# Reading the interface of a minibinder against SoxA

The starting design is a 72-residue minibinder modelled against the L-cysteine S-thiosulfotransferase subunit SoxA from Pseudomonadota.

Target sequence: MKKTVTAVALLCALSSTAIAPTFAADDDEAARLKAIEEYRKQIADGNPSDLLAMEGEELWRTPYGPKNQSLEQCDLGLGPGVVKGAAAKLPRYFPDTGKVEDLESRLMTCMERLQGVERQKVIDSPWRKGEKLRMDKIVAYIVTESNGEKIDVDMSHPKMKEMYELGKRMFFYRTGPFDFSCATCHGKDGQRIRLQELPNLTKHEGAAAGWGSWPAYRVSNSQFWTMQMRLNDCFRQQRTAEPIYGSDATIALSVYMAANGNGGVMLTPGIKR

Starting binder: MTAEEHLKWIKRQFKKAVKKNSLSGMLHSFEDLLFLYAAQFYAKKPVKLIKKYEKKMRKVFKKKGYDVDDYV

A model of the two together, with the target as the first chain:
Amino acid sequence: MKKTVTAVALLCALSSTAIAPTFAADDDEAARLKAIEEYRKQIADGNPSDLLAMEGEELWRTPYGPKNQSLEQCDLGLGPGVVKGAAAKLPRYFPDTGKVEDLESRLMTCMERLQGVERQKVIDSPWRKGEKLRMDKIVAYIVTESNGEKIDVDMSHPKMKEMYELGKRMFFYRTGPFDFSCATCHGKDGQRIRLQELPNLTKHEGAAAGWGSWPAYRVSNSQFWTMQMRLNDCFRQQRTAEPIYGSDATIALSVYMAANGNGGVMLTPGIKR
Amino acid sequence: MTAEEHLKWIKRQFKKAVKKNSLSGMLHSFEDLLFLYAAQFYAKKPVKLIKKYEKKMRKVFKKKGYDVDDYV
Repeated sequence: MKKTVTAVALLCALSSTAIAPTFAADDDEAARLKAIEEYRKQIADGNPSDLLAMEGEELWRTPYGPKNQSLEQCDLGLGPGVVKGAAAKLPRYFPDTGKVEDLESRLMTCMERLQGVERQKVIDSPWRKGEKLRMDKIVAYIVTESNGEKIDVDMSHPKMKEMYELGKRMFFYRTGPFDFSCATCHGKDGQRIRLQELPNLTKHEGAAAGWGSWPAYRVSNSQFWTMQMRLNDCFRQQRTAEPIYGSDATIALSVYMAANGNGGVMLTPGIKR
Repeated sequence: MTAEEHLKWIKRQFKKAVKKNSLSGMLHSFEDLLFLYAAQFYAKKPVKLIKKYEKKMRKVFKKKGYDVDDYV
């Protein structure tokens, strides 16, 4: 009897060794491969944002503004001029500014420093016009160069943790005349609007799918939208004031969503209704 | 709504909460104000209004035996 119990305990111990704990990232790998396959089907006839991304690459390499510099010395977080994979690691803390910056905020920093384009001029741009439109083309280029990359936002810095907690608080905070929060639409599995299932951005799978698919081409209006533009539309739908581009609110919400999606895949530019 | 319209709405909610002696209403409206300024940070900040509402709220909480810092 005692020997039989010992044999069962040994079999349980052997079946629970080393394999499961060391491969938590492998669970995300299968999900990433499946999502990549679905994306390839969506773009089988071409990605609608491809021409915009080609224009964006040209703009990245073309001297512009009062300083007459290209953006090829812009550091998106992987070193000057490194574009490939950079969007998958944003938002992040940048020591040179002492700030947490998402892709669009960092581009505004680079455009100001290298090209002399005033940040306020981008912020004051009319919808889909002016300096903001020029920047959006560059965004399309940069996120194309992170397509298929793992979402990998570095949460180790204290300022990233602070922005995550602010973003979380803002995500669940009900406000405005409708008493809505982001969580009203994005805090539950299976929530639907107009036959579209909304991602639950509070959970890993939903955040990976949601964050990893923006910036995106909107089929319903034939427009390329950045994440900050998408967030502004959500604030409009809540009947609250739209954030200023690069505001703390925008960046904090982006950190919350991106970090929740860590281990997912960037499938950008996305395609949305 | 515009940022100005949103601010006016927040002011109305805060005034209602003060009139009703609603501590939770004052906290909510004050947080609305902070979040509006987090969204509008690159505009000029009307720090006077934030300080005014914090001071008013702190006074009402203290009268009731509470420290507003325990709730923010």

The binder's second helix lies against target R169, M170 and Y173, and its end and the following loop run along target E242 to A249. The N-terminus and first helix meet target loops around P177 and T240.

Every structure and outcome here is a computer model's reading of the interface, and none is a laboratory measurement. Mutations are always in the binder. Each variant is compared with the parent sequence, the best so far, which stays in place unless a variant ranks higher.

## Variant 1

Problem: Binder D32, in helix 2, hydrogen-bonds to target Y173 and T175, while loop residue Q40 bonds to the backbone of target E242. What does D32→W + Q40→I do?

Solution: Predicted affinity decreases sharply, and the model cannot place the binder reliably. Neither new side chain can reproduce the original polar bonds, and tryptophan may crowd the site.

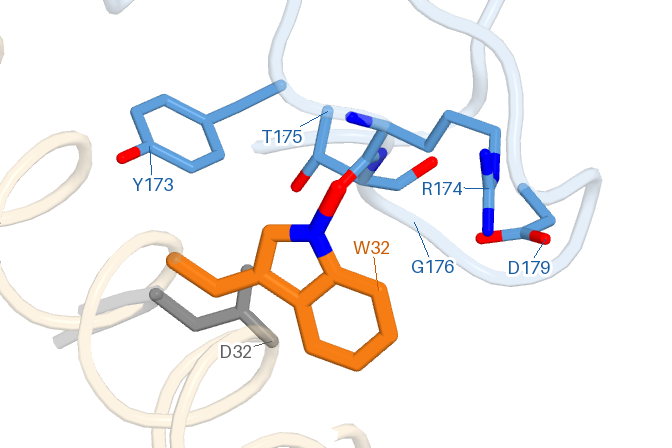
D32→W beside target Y173, R174 and T175, with the old side chain gray, the new one orange and target residues blue. Only one of the repeated predictions is pictured each time, with dashes for its possible hydrogen bonds; only those that persist from model to model count as bonds in the text.

## Variant 2

Problem: H6, in helix 1, touches target T240 and bonds to the A241 backbone. E31, in helix 2, forms a salt bridge with target R169. How does H6→R + E31→Q rank?

Solution: About level with the parent sequence. The binder shifts, and M1 and R6 disengage. Q31 loses the salt bridge but bonds to the target's R174 backbone, while binder F30 and L34 meet target Y173. These gains may offset the losses.

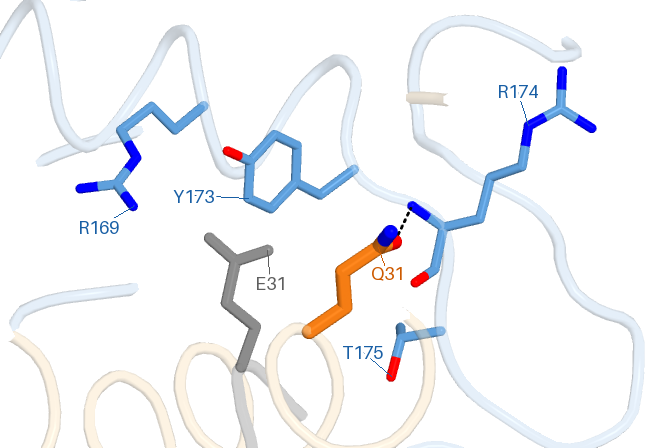
E31→Q with target R169, Y173, R174 and T175.

## Variant 3

Problem: A38, late in helix 2, makes backbone hydrogen bonds with target D248 and A249, and Q40 bonds to target E242. What follows from A38→L + Q40→Y?

Solution: The variant ranks lower, with its placement uncertain. Larger side chains may obstruct the close approach of the two backbones, though either mutation could be responsible.

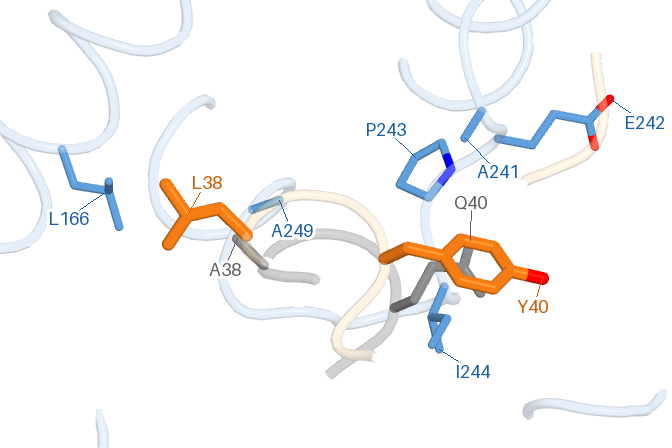
A38→L + Q40→Y among target L166, A241 to I244 and A249.

## Variant 4

Problem: E31 pairs with target R169, and F35, one helical turn along, rests against target R169, M170 and Y173. What is the effect of shrinking both with E31→D + F35→L?

Solution: Predicted affinity decreases. D31 keeps the salt bridge, but L35 no longer reaches R169, and binder D32 loses its side-chain bond to Y173. Leucine probably covers this patch less fully than an aromatic ring.

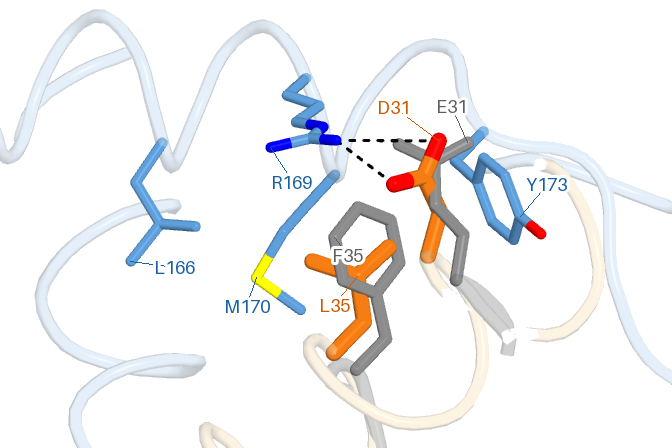
E31→D + F35→L facing target L166, R169, M170 and Y173.

## Variant 5

Problem: H6 and D32 hydrogen-bond to separate target loops, at A241 and at Y173 and T175. How does the hydrophobic pair H6→L + D32→F fare?

Solution: It ranks far lower, and no dependable binding arrangement emerges. As in variant 1, a ring replaces the aspartate, suggesting that this site favors a small polar group. Losing histidine may also contribute.

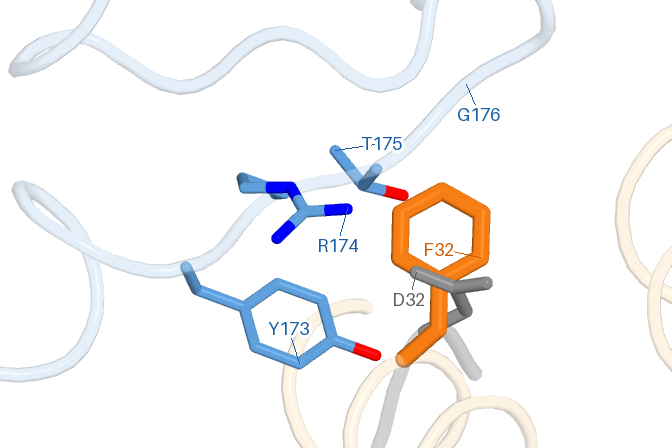
D32→F overlaid on the parent's pose, near target Y173 to G176.

## Variant 6

Problem: Loop residue Y42 lies against target I244, G246 and S247 and bonds to the G246 backbone. Neighboring A43 makes no lasting contact. What happens with Y42→W + A43→D?

Solution: Predicted affinity is essentially unchanged. W42 keeps I244 and trades its other partners for target R119, while D43 stays unengaged. Another large aromatic appears acceptable at 42.

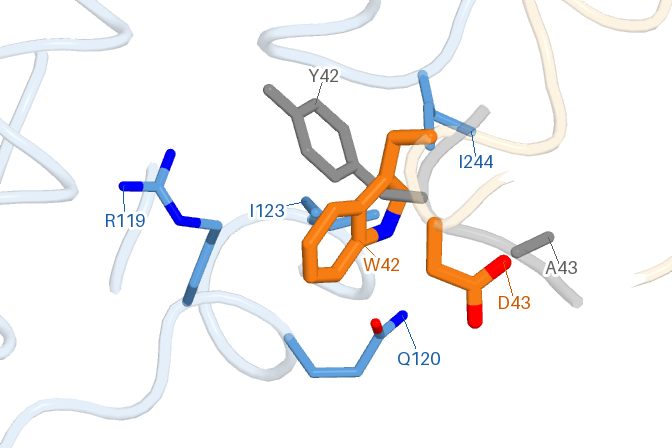
Y42→W + A43→D near target R119, Q120, I123 and I244, with the parent overlaid on the new pose.

## Variant 7

Problem: N-terminal M1 touches target P177, R239 and T240, and F35 covers the patch around target M170. Where does M1→Q + F35→W rank?

Solution: Far below the parent sequence, without a trustworthy placement. Tryptophan may be too bulky where phenylalanine fits, although the loss of methionine's nonpolar contacts could also matter.

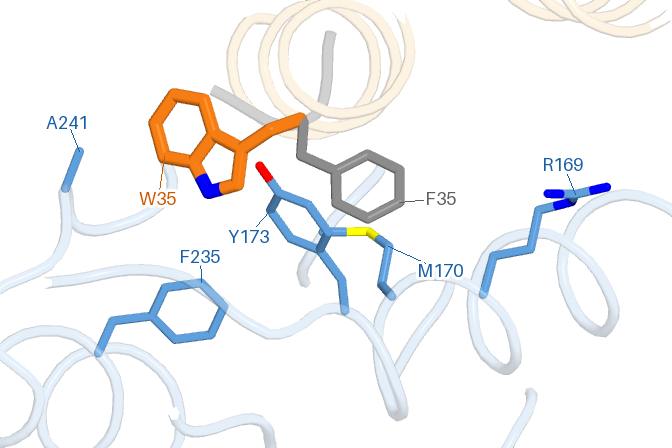
F35→W among target R169, M170, Y173, F235 and A241.

## Variant 8

Problem: W9, in helix 1, leans on target G176 and P177, while Y42 lies along target I244, G246 and S247. What comes of W9→T + Y42→T?

Solution: Predicted affinity decreases. Neither threonine holds a contact, and the binder shifts, releasing M1 and bringing F35 against target F235. Threonine is probably too short to span the gaps the rings filled.

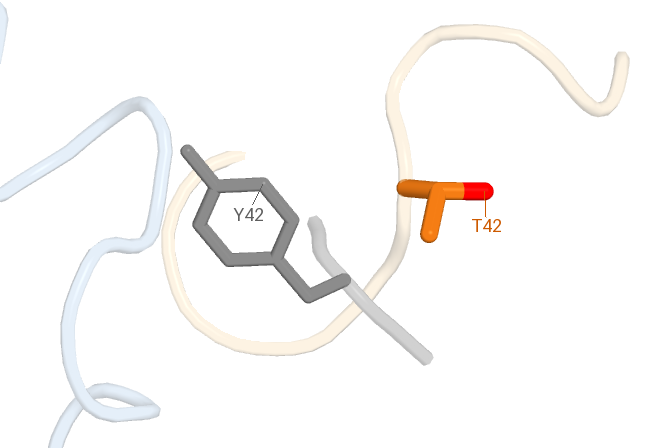
Y42→T with the parent overlaid on the new pose and no target residue near enough to draw.

## Variant 9

Problem: In helix 2, L36 only grazes target A241, and A38 meets target D248 and A249 through its backbone. How does L36→M + A38→V compare?

Solution: The ranking hardly moves. M36 makes no lasting contact, V38 exchanges the backbone bonds for packing against the same residues, and binder V72 touches target L10. The new packing may compensate for the lost bonds.

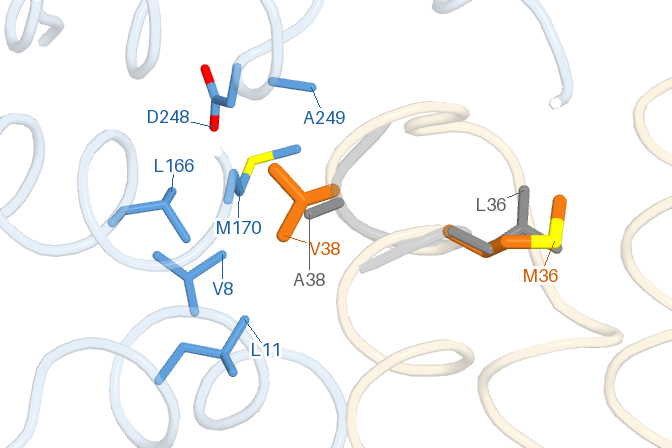
L36→M + A38→V near target L166, M170, D248 and A249, with the parent overlaid on the new pose.

## Variant 10

Problem: D32 bonds to target Y173 and T175, whereas loop residue F41 just brushes target D248. What does D32→Y + F41→E bring?

Solution: A lower rank and an unresolved placement. Tyrosine can hydrogen-bond, but its hydroxyl probably sits too far out to substitute for aspartate. E41 might also be repelled by D248.

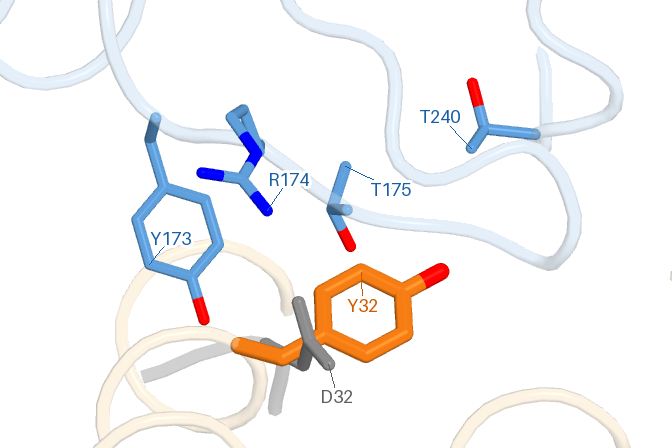
D32→Y overlaid on the parent's pose, near target Y173, R174, T175 and T240.

## Variant 11

Problem: H28, in helix 2, hydrogen-bonds to target Y173 and the R174 backbone, and Q40 to the target's E242 backbone. What is the result of H28→M + Q40→G?

Solution: Predicted affinity decreases, and the model is unsure where the binder sits. Both mutations remove hydrogen-bonding side chains, a plausible cause, and glycine may also loosen the loop.

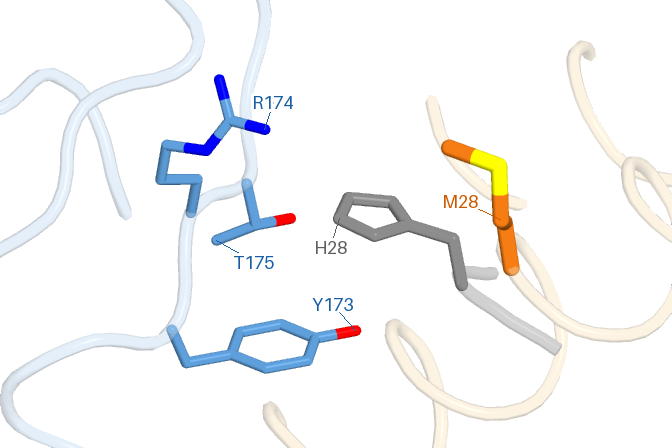
H28→M beside target Y173, R174 and T175.

## Variant 12

Problem: F35 contacts target R169, M170 and Y173, and Q40 bonds to target E242. How does F35→R + Q40→F turn out?

Solution: This variant ranks lower and has no well-defined position on the target. Arginine would bring a positive charge to a largely nonpolar patch beside R169, while F40 lacks glutamine's amide. Either could explain the decline.

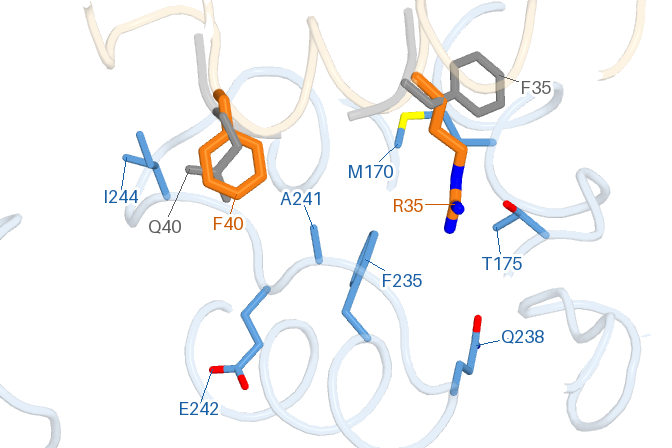
F35→R + Q40→F near target M170, F235, A241, E242 and I244.

## Variant 13

Problem: In the loop after helix 2, F41 skims target D248 and A43 has no steady partner. What does F41→Q + A43→L do?

Solution: Predicted affinity increases greatly, and this becomes the parent sequence. Q41 lies against target S247 and D248 and bonds to the D248 backbone, while L43 meets target I244. Binder W9, F35 and A38 gain contacts with target T175, L166 and A249, respectively, although D32 loses its side-chain bond to Y173. Matching an amide to polar partners and leucine to a nonpolar one likely helps, but their shares cannot be separated.

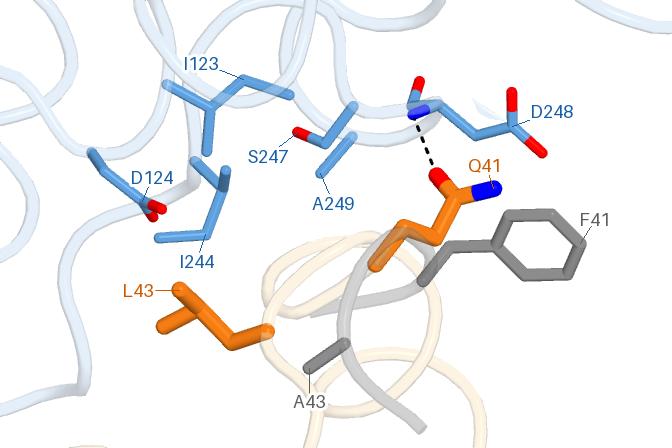
F41→Q + A43→L with target I123, D124, I244, S247 and D248.

## Variant 14

Problem: In this parent, H6 bonds to target T175 as well as A241, and Q41 bonds to target D248. What happens with H6→Q + Q41→F?

Solution: Predicted affinity decreases. Q6 keeps the A241 bond but loses T175, and F41 disengages. Some packing by binder M1, W9 and F35 also disappears, though D32 regains its bond to target Y173. This fits a preference for glutamine at 41, without isolating it from the mutation at 6.

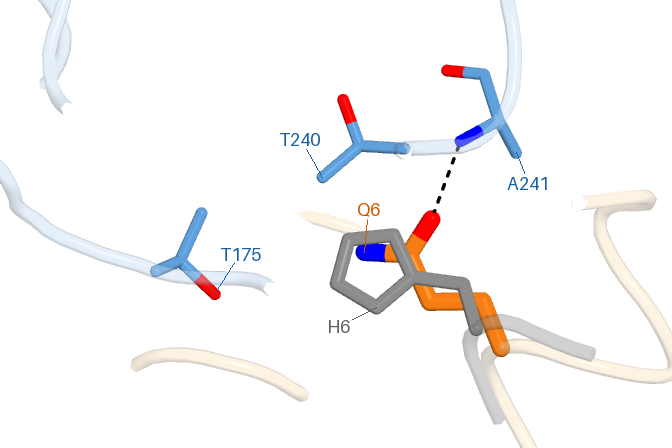
H6→Q beside target T175, T240 and A241.

## Variant 15

Problem: In helix 2, L33 has no lasting target contact, while A39 touches target P243 and shares a backbone hydrogen bond with target I244. How does L33→I + A39→S rank?

Solution: Higher, so both mutations are carried forward. I33 remains unengaged, and S39 keeps alanine's contacts. Binder Q41 adds a bond to the target's D248 side chain and Y42 reaches target R119, while A38 loses its packing against target A249. The loop may settle more favorably, but the mutated residues' own contacts do not explain the gain.

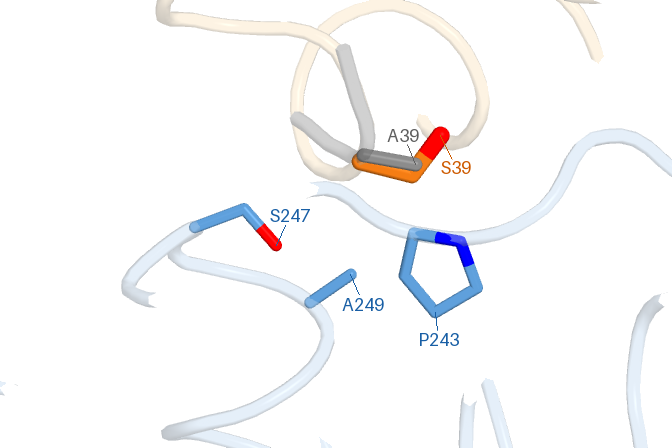
A39→S near target P243, S247 and A249.

## The resulting design

Variant 15 is the best overall, carrying L33→I + A39→S + F41→Q + A43→L. It ranks far above the starting design, and its interface is predicted with confidence.

Final binder: MTAEEHLKWIKRQFKKAVKKNSLSGMLHSFEDILFLYASQQYLKKPVKLIKKYEKKMRKVFKKKGYDVDDYV

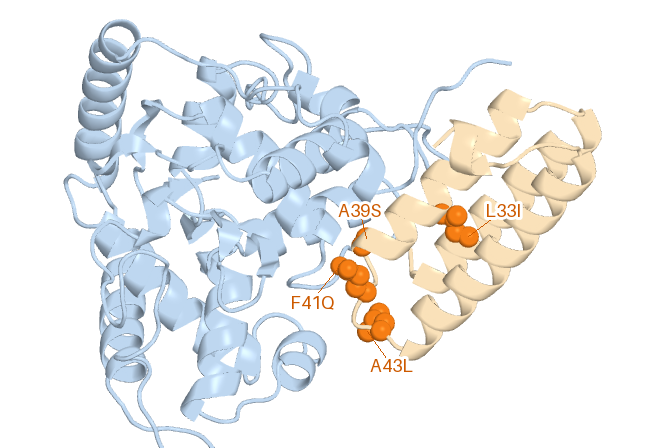
The final complex, with the target pale blue, the binder pale orange and side chains that differ from the start as orange spheres.

## What this target wants from a binder

Because every variant changes two positions, these preferences are inferences. Around target Y173 and T175, the predictions favor hydrogen-bonding H28 and D32, with phenylalanine at 35 covering target L166, R169, M170 and Y173. E31 supplies a salt bridge to target R169, though one variant holds its rank without it. Binder M1, H6 and W9 support the interface near target P177 and T240.

Along target E242 to A249, the predictions favor small residues at 38 and 39, glutamines at 40 and 41, a large aromatic at 42 and leucine at 43. This pattern offers hydrogen bonds to the target's backbone and nonpolar cover for its I244.

The predictions argue against aromatic rings at 32, replacing F35 with leucine, tryptophan or arginine, removing the amide at 40, and shrinking W9 and Y42 together.